Substitutions in a minibinder against a Klebsiella carbohydrate kinase family protein

The target is a carbohydrate kinase family protein from Klebsiella pneumoniae.

Target sequence: MAILSIGFACFDQFFFLNEWPQENTKNFCHDFIESGGGPAANAAWLLGLWGEEVYYIGHLQQDLYGQRIIDEFAEAGVDTSQVVFSDDMITPLASVLVNRLTGSRTIITRKRLC

Starting binder sequence: DSSAYIILDMDTGRGTVEGVRSDRDAREMARFLLRLFRAFRRAGDRRAARALRQAARALVEEFPDNEAAREAWRLMQ

Co-folded model of the target and the binder:
Amino acid sequence: MAILSIGFACFDQFFFLNEWPQENTKNFCHDFIESGGGPAANAAWLLGLWGEEVYYIGHLQQDLYGQRIIDEFAEAGVDTSQVVFSDDMITPLASVLVNRLTGSRTIITRKRLC
Amino acid sequence: DSSAYIILDMDTGRGTVEGVRSDRDAREMARFLLRLFRAFRRAGDRRAARALRQAARALVEEFPDNEAAREAWRLMQ
Repeated sequence: MAILSIGFACFDQFFFLNEWPQENTKNFCHDFIESGGGPAANAAWLLGLWGEEVYYIGHLQQDLYGQRIIDEFAEAGVDTSQVVFSDDMITPLASVLVNRLTGSRTIITRKRLC
Repeated sequence: DSSAYIILDMDTGRGTVEGVRSDRDAREMARFLLRLFRAFRRAGDRRAARALRQAARALVEEFPDNEAAREAWRLMQ
């Protein structure tokens, strides 16, 4: 049984904060998590961890984040042999500030077109 | 839209689209589905092409007044 998950992948960095930062200050996060993201990628990871025969299909870049995404798929048993690598785009990056007190999420994204 | 994606089950020939929340999303997904359908058909992958047609049908059912979705479905026949 083979499942194809087709769509966009990005890289997410989550900064969990106990209080909201003020401009021109240095702040330490409570916790930091980073991983590949995007709904198609997330669906593929879950299916792979569940032991399904799953392929992720999409465009990735040959940069640090693209390699991290490939490595994370491999750890989950997701087949990436059909991924197309491009070197004229950059991996979409999202920095997500999570306010632990309110549950709010503020997302800063780097455009995928540059 | 980067939030929309496609799941194809190659054994059953079932296909679904997820994360389509507006007529604009549906238009973009319809164009993407048609492009994928033509690529897989050209490659001789009949299972993927069949699953993509089913995904396009599901899109039309959810957005019945969307012209791009209806056109993509028609062109995939």

All structures and binding effects here are computed, not measured, and would need experimental confirmation.

Is F32V, in the binder's first helix, a gain-of-affinity substitution?

Prediction: No, it reduces affinity. Valine is smaller than phenylalanine and less suited to a helix, but neither design has a reliable placement on the target, so contacts cannot explain the decline. The starting design remains the running best.

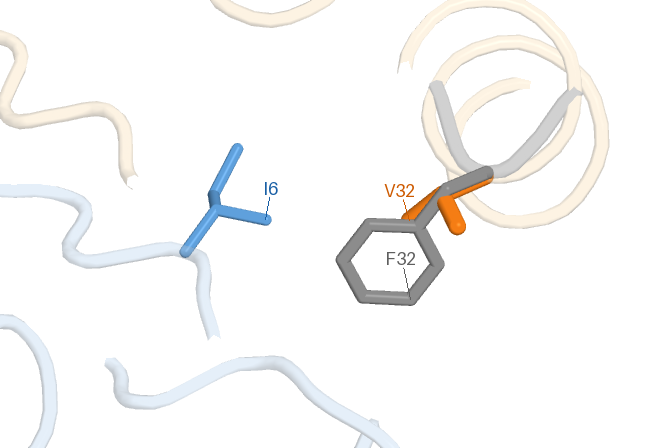
F32V near target Ile6, with the old binder laid onto the new pose, the old side chain gray, the new one orange and the target blue. Throughout, dashed lines are the polar contacts of just the one model drawn; the description keeps to bonds found in a majority of the models.

Is binding gained or reduced with L8D, in the binder's first strand?

Prediction: Reduced. A charge may be costly in place of a hydrophobic side chain, although both poses are too uncertain to show this.

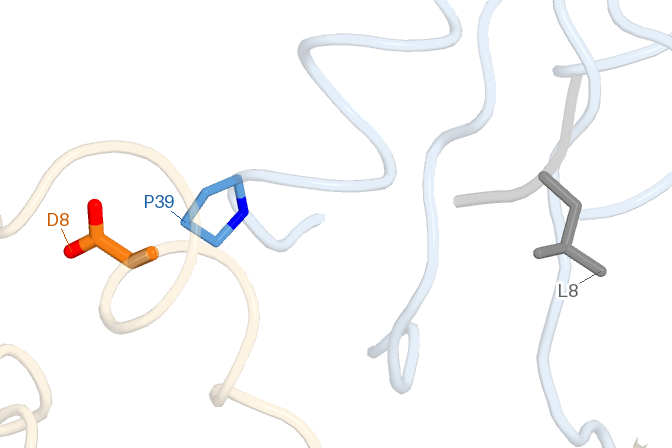
L8D and target Pro39, with the old binder overlaid on the new pose.

Is I7V, in the same strand, favourable or unfavourable for binding?

Prediction: Unfavourable. The side chain loses a carbon, and there is no dependable pose to reveal why that matters.

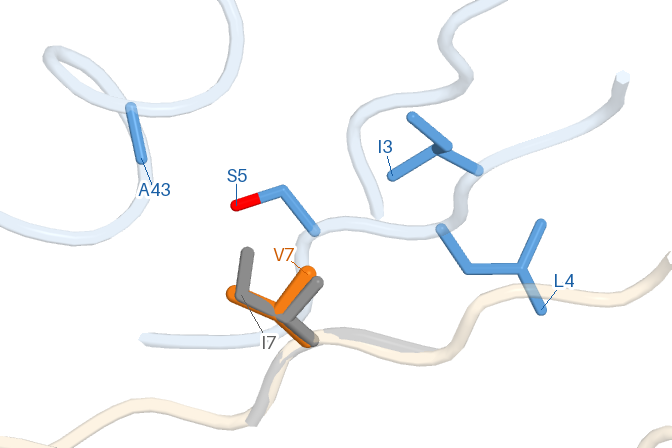
I7V with target Ile3, Leu4, Ser5 and Ala43.

What does S3N, in the binder's opening loop, do to affinity?

Prediction: It leaves affinity about the same. One small polar residue replaces another, and the binder's placement stays unresolved. Ser3 is retained.

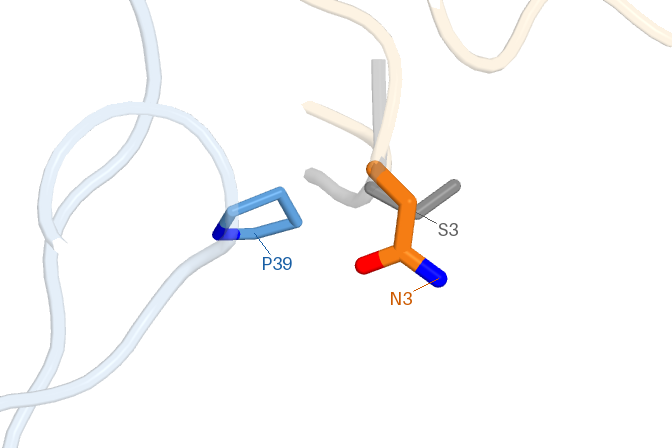
S3N with target Pro39.

If we introduce L8V in the first strand, should we expect the binder to improve?

Prediction: No, expect no meaningful change. The pose remains uncertain, but tolerance of valine and not aspartate suggests a preference for hydrophobic residues here. Leu8 stays.

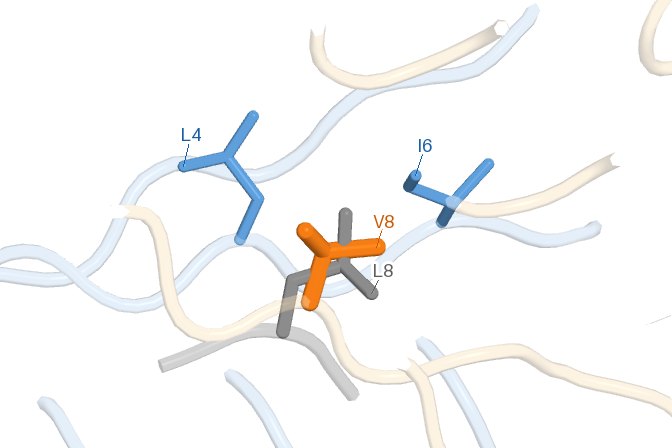
L8V with target Leu4 and Ile6.

Do S3M in the opening loop and I6F in the first strand together bring a gain of affinity?

Prediction: No, they reduce it. Both add bulk, but with no trustworthy pose and neither tried alone, the loss cannot be assigned to either.

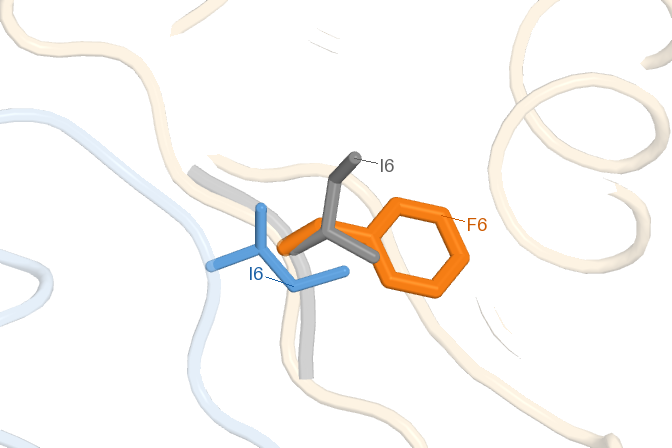
I6F with the target's Ile6.

Is binding gained or reduced with Y5W, in the first strand?

Prediction: Neither; it is essentially unchanged. Binder Tyr5 has no reliable placement, whereas Trp5 rests against target Pro39 and Ala40. The larger ring plausibly suits these nonpolar residues, but it brings no clear advantage and is not kept.

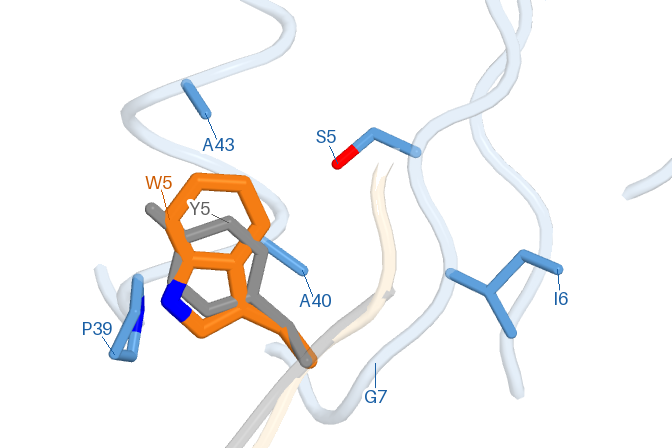
Y5W with target residues including Pro39, Ala40 and Ala43.

Are Y5F and L8K, together in the first strand, favourable or unfavourable for binding?

Prediction: Unfavourable. Neither pose is dependable. A cost for charge at binder position 8 would agree with L8D, but the loss of the Tyr5 hydroxyl may also matter.

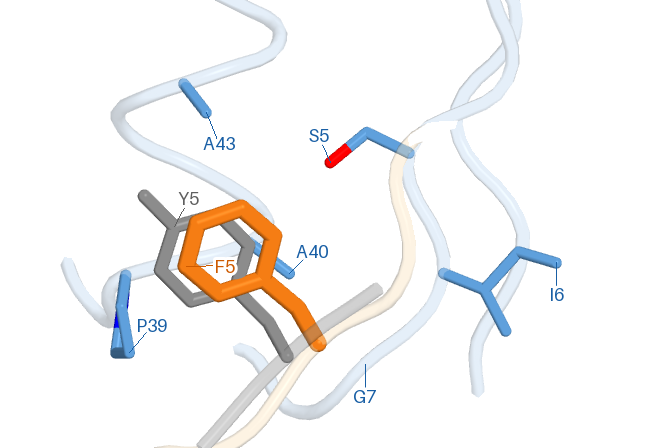
Y5F with target residues including Pro39, Ala40 and Ala43.

What does A48M, in the binder's second helix, do to affinity?

Prediction: It raises affinity greatly. The Ala48 design has no settled pose, while the new design adopts one in which Met48 just grazes target Ile57 and Gln82. Such light contact hardly explains so large a gain; the longer hydrophobic side chain may help seat the binder as a whole. This design becomes the running best.

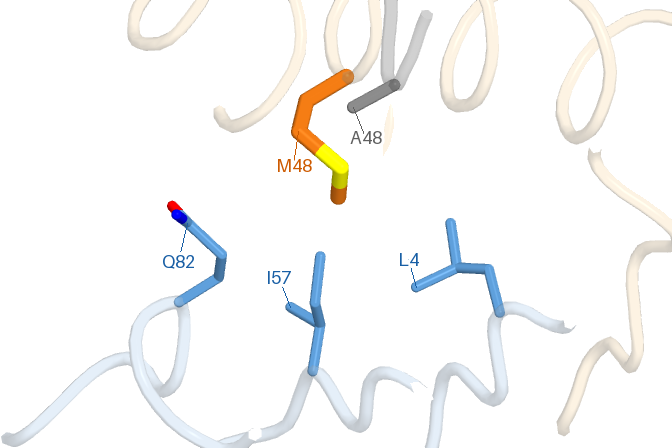
A48M with target Leu4, Ile57 and Gln82, the old binder overlaid on the new pose.

If we add Y5E in the first strand, should we expect the binder to improve?

Prediction: No, expect little change. In the running best, Tyr5 lies against target Pro39 and Ala40. Glu5 instead touches target Gly38 and Ala40 and hydrogen bonds to the backbone of Ala40 and Ala41. Binder Ala4 gains a backbone hydrogen bond with target Phe8, and binder Ile7 shifts from target Ser5 to Ile3 and Ala40. However, binder Asp9 leaves target Met1, and binder Arg47 loses its hydrogen bond to target Tyr55. Gains and losses appear to cancel, and Tyr5 stays.

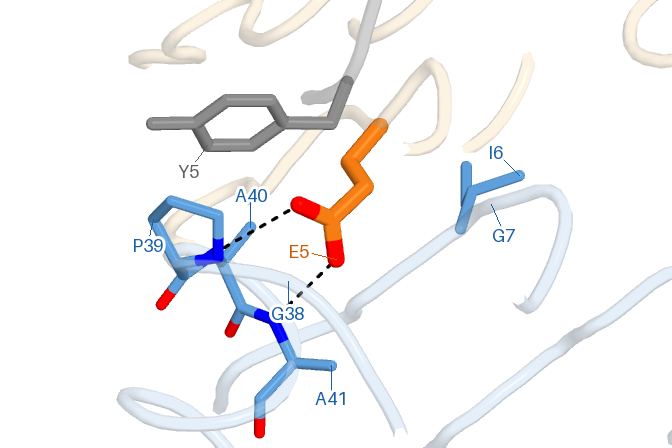
Y5E with target residues including Gly38, Pro39, Ala40 and Ala41.

Do M10L, in the loop after the first strand, and G15A, in the second strand, together bring a gain of affinity?

Prediction: Yes, affinity improves. Leu10 keeps Met10's backbone hydrogen bond with target Ala2 and its packing against Ala2 and Leu4, but gives up Ile3 and Tyr55. Binder position 15 has no consistent target contact before or after. Elsewhere, binder Tyr5 reaches target Ala43 and binder Phe32 meets target Gly7 and Phe8. Binder Phe32 and Leu33 leave target Ile6, and binder Asp11 loses a hydrogen bond to target Ala2. Leucine may fit more neatly, or alanine may stiffen the strand, but their effects cannot be separated. Both join Met48 in the running best.

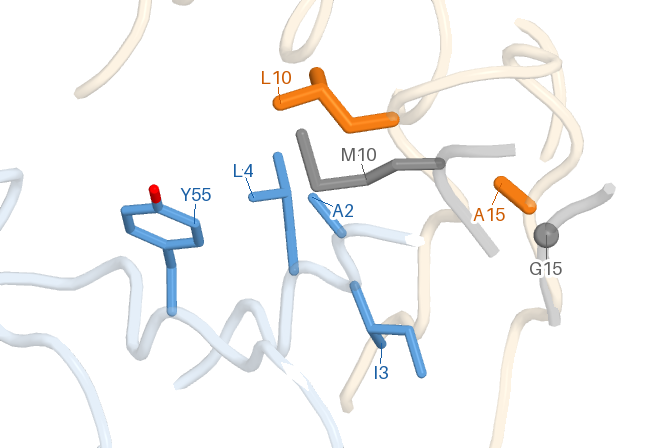
M10L and G15A with target Ala2, Ile3, Leu4 and Tyr55.

Is binding gained or reduced with R35Q, in the first helix?

Prediction: Neither; it is about the same. Binder Arg35 lies against target His59 and Met89, hydrogen bonds to Ser86 and forms a salt bridge with Asp88. Gln35 only brushes His59. Arginine's polar contacts may do little more than repay the cost of shedding water. The running best is unchanged.

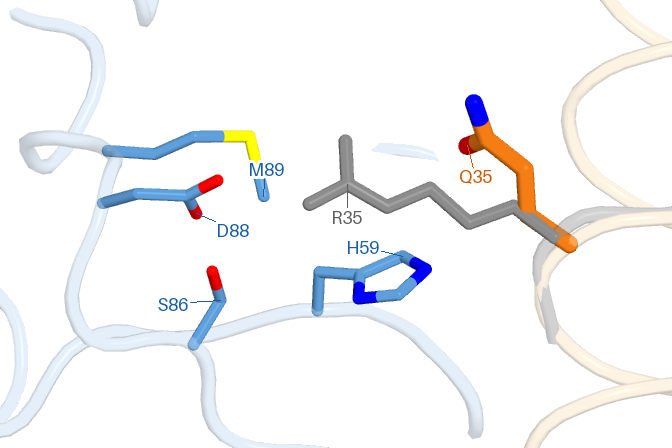
R35Q with target His59, Ser86, Asp88 and Met89.

Is I6L, in the first strand, favourable or unfavourable for binding?

Prediction: Unfavourable. Both residues hydrogen bond backbone to backbone with the target's Ile6, but binder Ser2 loses contact with target Phe8. Isoleucine branches close to the backbone, which favours strand geometry and may steady this pairing. The decline of the design containing I6F fits that idea without proving it. The binder keeps Ile6.

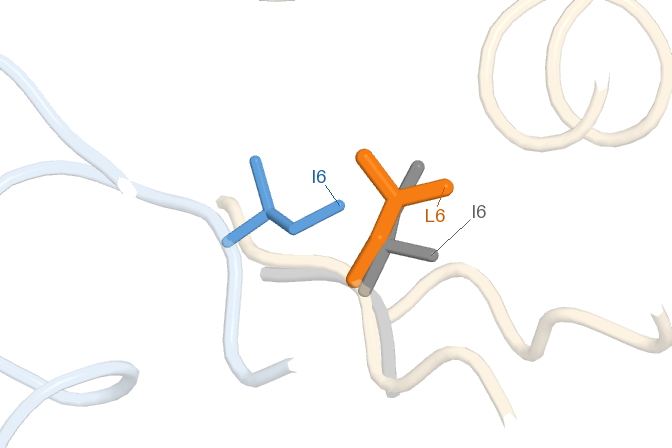
I6L with the target's Ile6.

What does R35Y, in the first helix, do to affinity?

Prediction: It leaves affinity much as it is. Tyr35 still meets target His59 but lacks arginine's contacts with Ser86, Asp88 and Met89, and binder Leu36 loses contact with His59. As with glutamine, the salt bridge seems dispensable. The substitution is not carried forward.

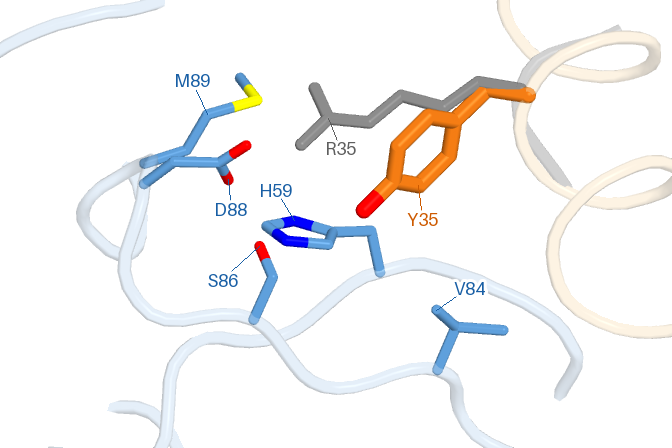
R35Y with target His59, Val84, Ser86, Asp88 and Met89.

If we introduce F32E in the first helix, should we expect the binder to improve?

Prediction: Yes, improvement is expected. Binder Phe32 sits against target Gly7, Phe8, Gly58 and His59. Glu32 keeps contact with Phe8 and His59, adding a hydrogen bond to His59 and a salt bridge with target Arg112. These polar partners probably reward glutamate, even though binder Arg35 now lies near the similarly charged Arg112. Valine, tried in the starting design, could form neither bond. Glu32 joins the running best.

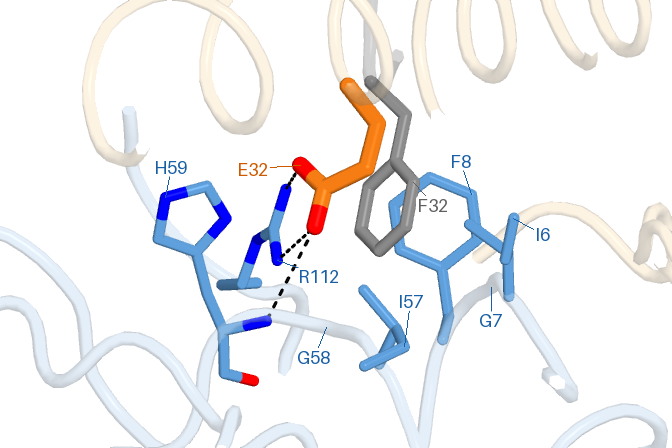
F32E with target residues including Phe8, His59 and Arg112.

Do D9W, in the first strand, and D45N, in the loop before the second helix, together bring a gain of affinity?

Prediction: No, affinity is essentially unchanged. Binder Asp9 touches target Met1, while Trp9 covers Ile3 as well. Binder Asn45 hydrogen bonds to target Gln82, which Asp45 only skims, and binder Asp11 gains contact with target Met1. Meanwhile, binder Leu10 and Met48 leave target Leu4, and binder Arg35 leaves target Met89, perhaps offsetting the gains. Neither substitution is kept.

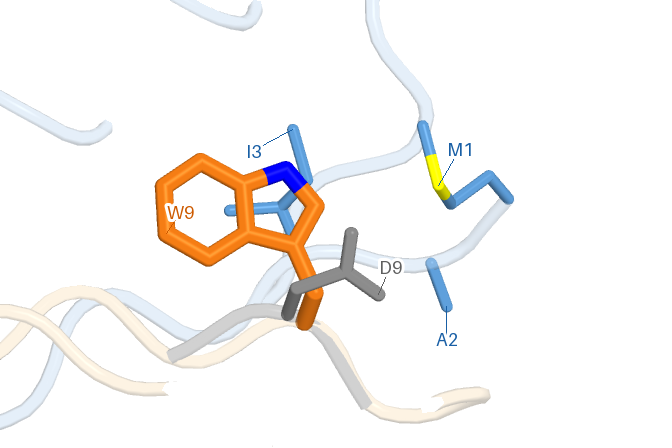
D9W with target Met1, Ala2 and Ile3.

The best design overall carries M10L, G15A, F32E and A48M. It is predicted to bind far better than the starting design, with a confidently modelled interface.

Final binder sequence: DSSAYIILDLDTGRATVEGVRSDRDAREMARELLRLFRAFRRAGDRRMARALRQAARALVEEFPDNEAAREAWRLMQ

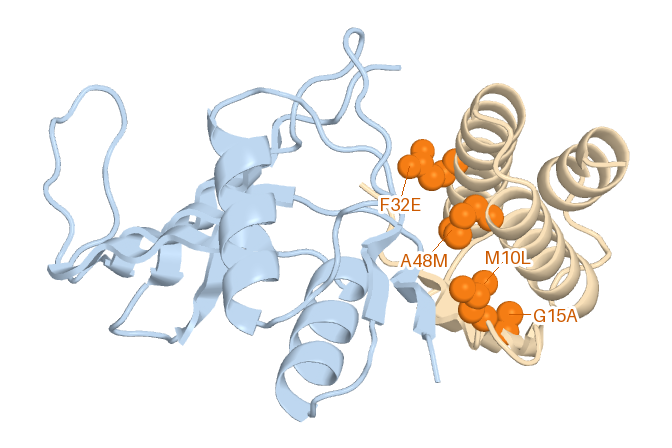
The final complex, with the target pale blue, the binder pale orange and the side chains that differ from the start as orange spheres.

Against this target, the predictions favour a binder that pairs a strand with the target's backbone and packs helices alongside it. Binder Ile6, Leu8 and Leu10 make backbone hydrogen bonds with target Ile6, Leu4 and Ala2, respectively. Isoleucine is preferred to leucine at binder position 6, position 8 appears to need a hydrophobic side chain, and Leu10 is supported only together with Ala15. Binder Tyr5 covers target Pro39, Ala40 and Ala43, though its position tolerates quite different chemistry.

On the helices, the predictions favour the long hydrophobic Met48, which in the final model meets target Leu4, Ile57 and Gln82. Binder Leu36, Ala39 and Phe40 provide a nonpolar surface around target Val84, and an acidic Glu32 complements target His59 and Arg112. Binder position 35 accepts glutamine or tyrosine with little change.

The predictions discourage valine at binder positions 7 and 32, and probably charge at position 8, although that evidence comes from designs with uncertain poses. They also give little reward for new contacts that come at the expense of existing packing.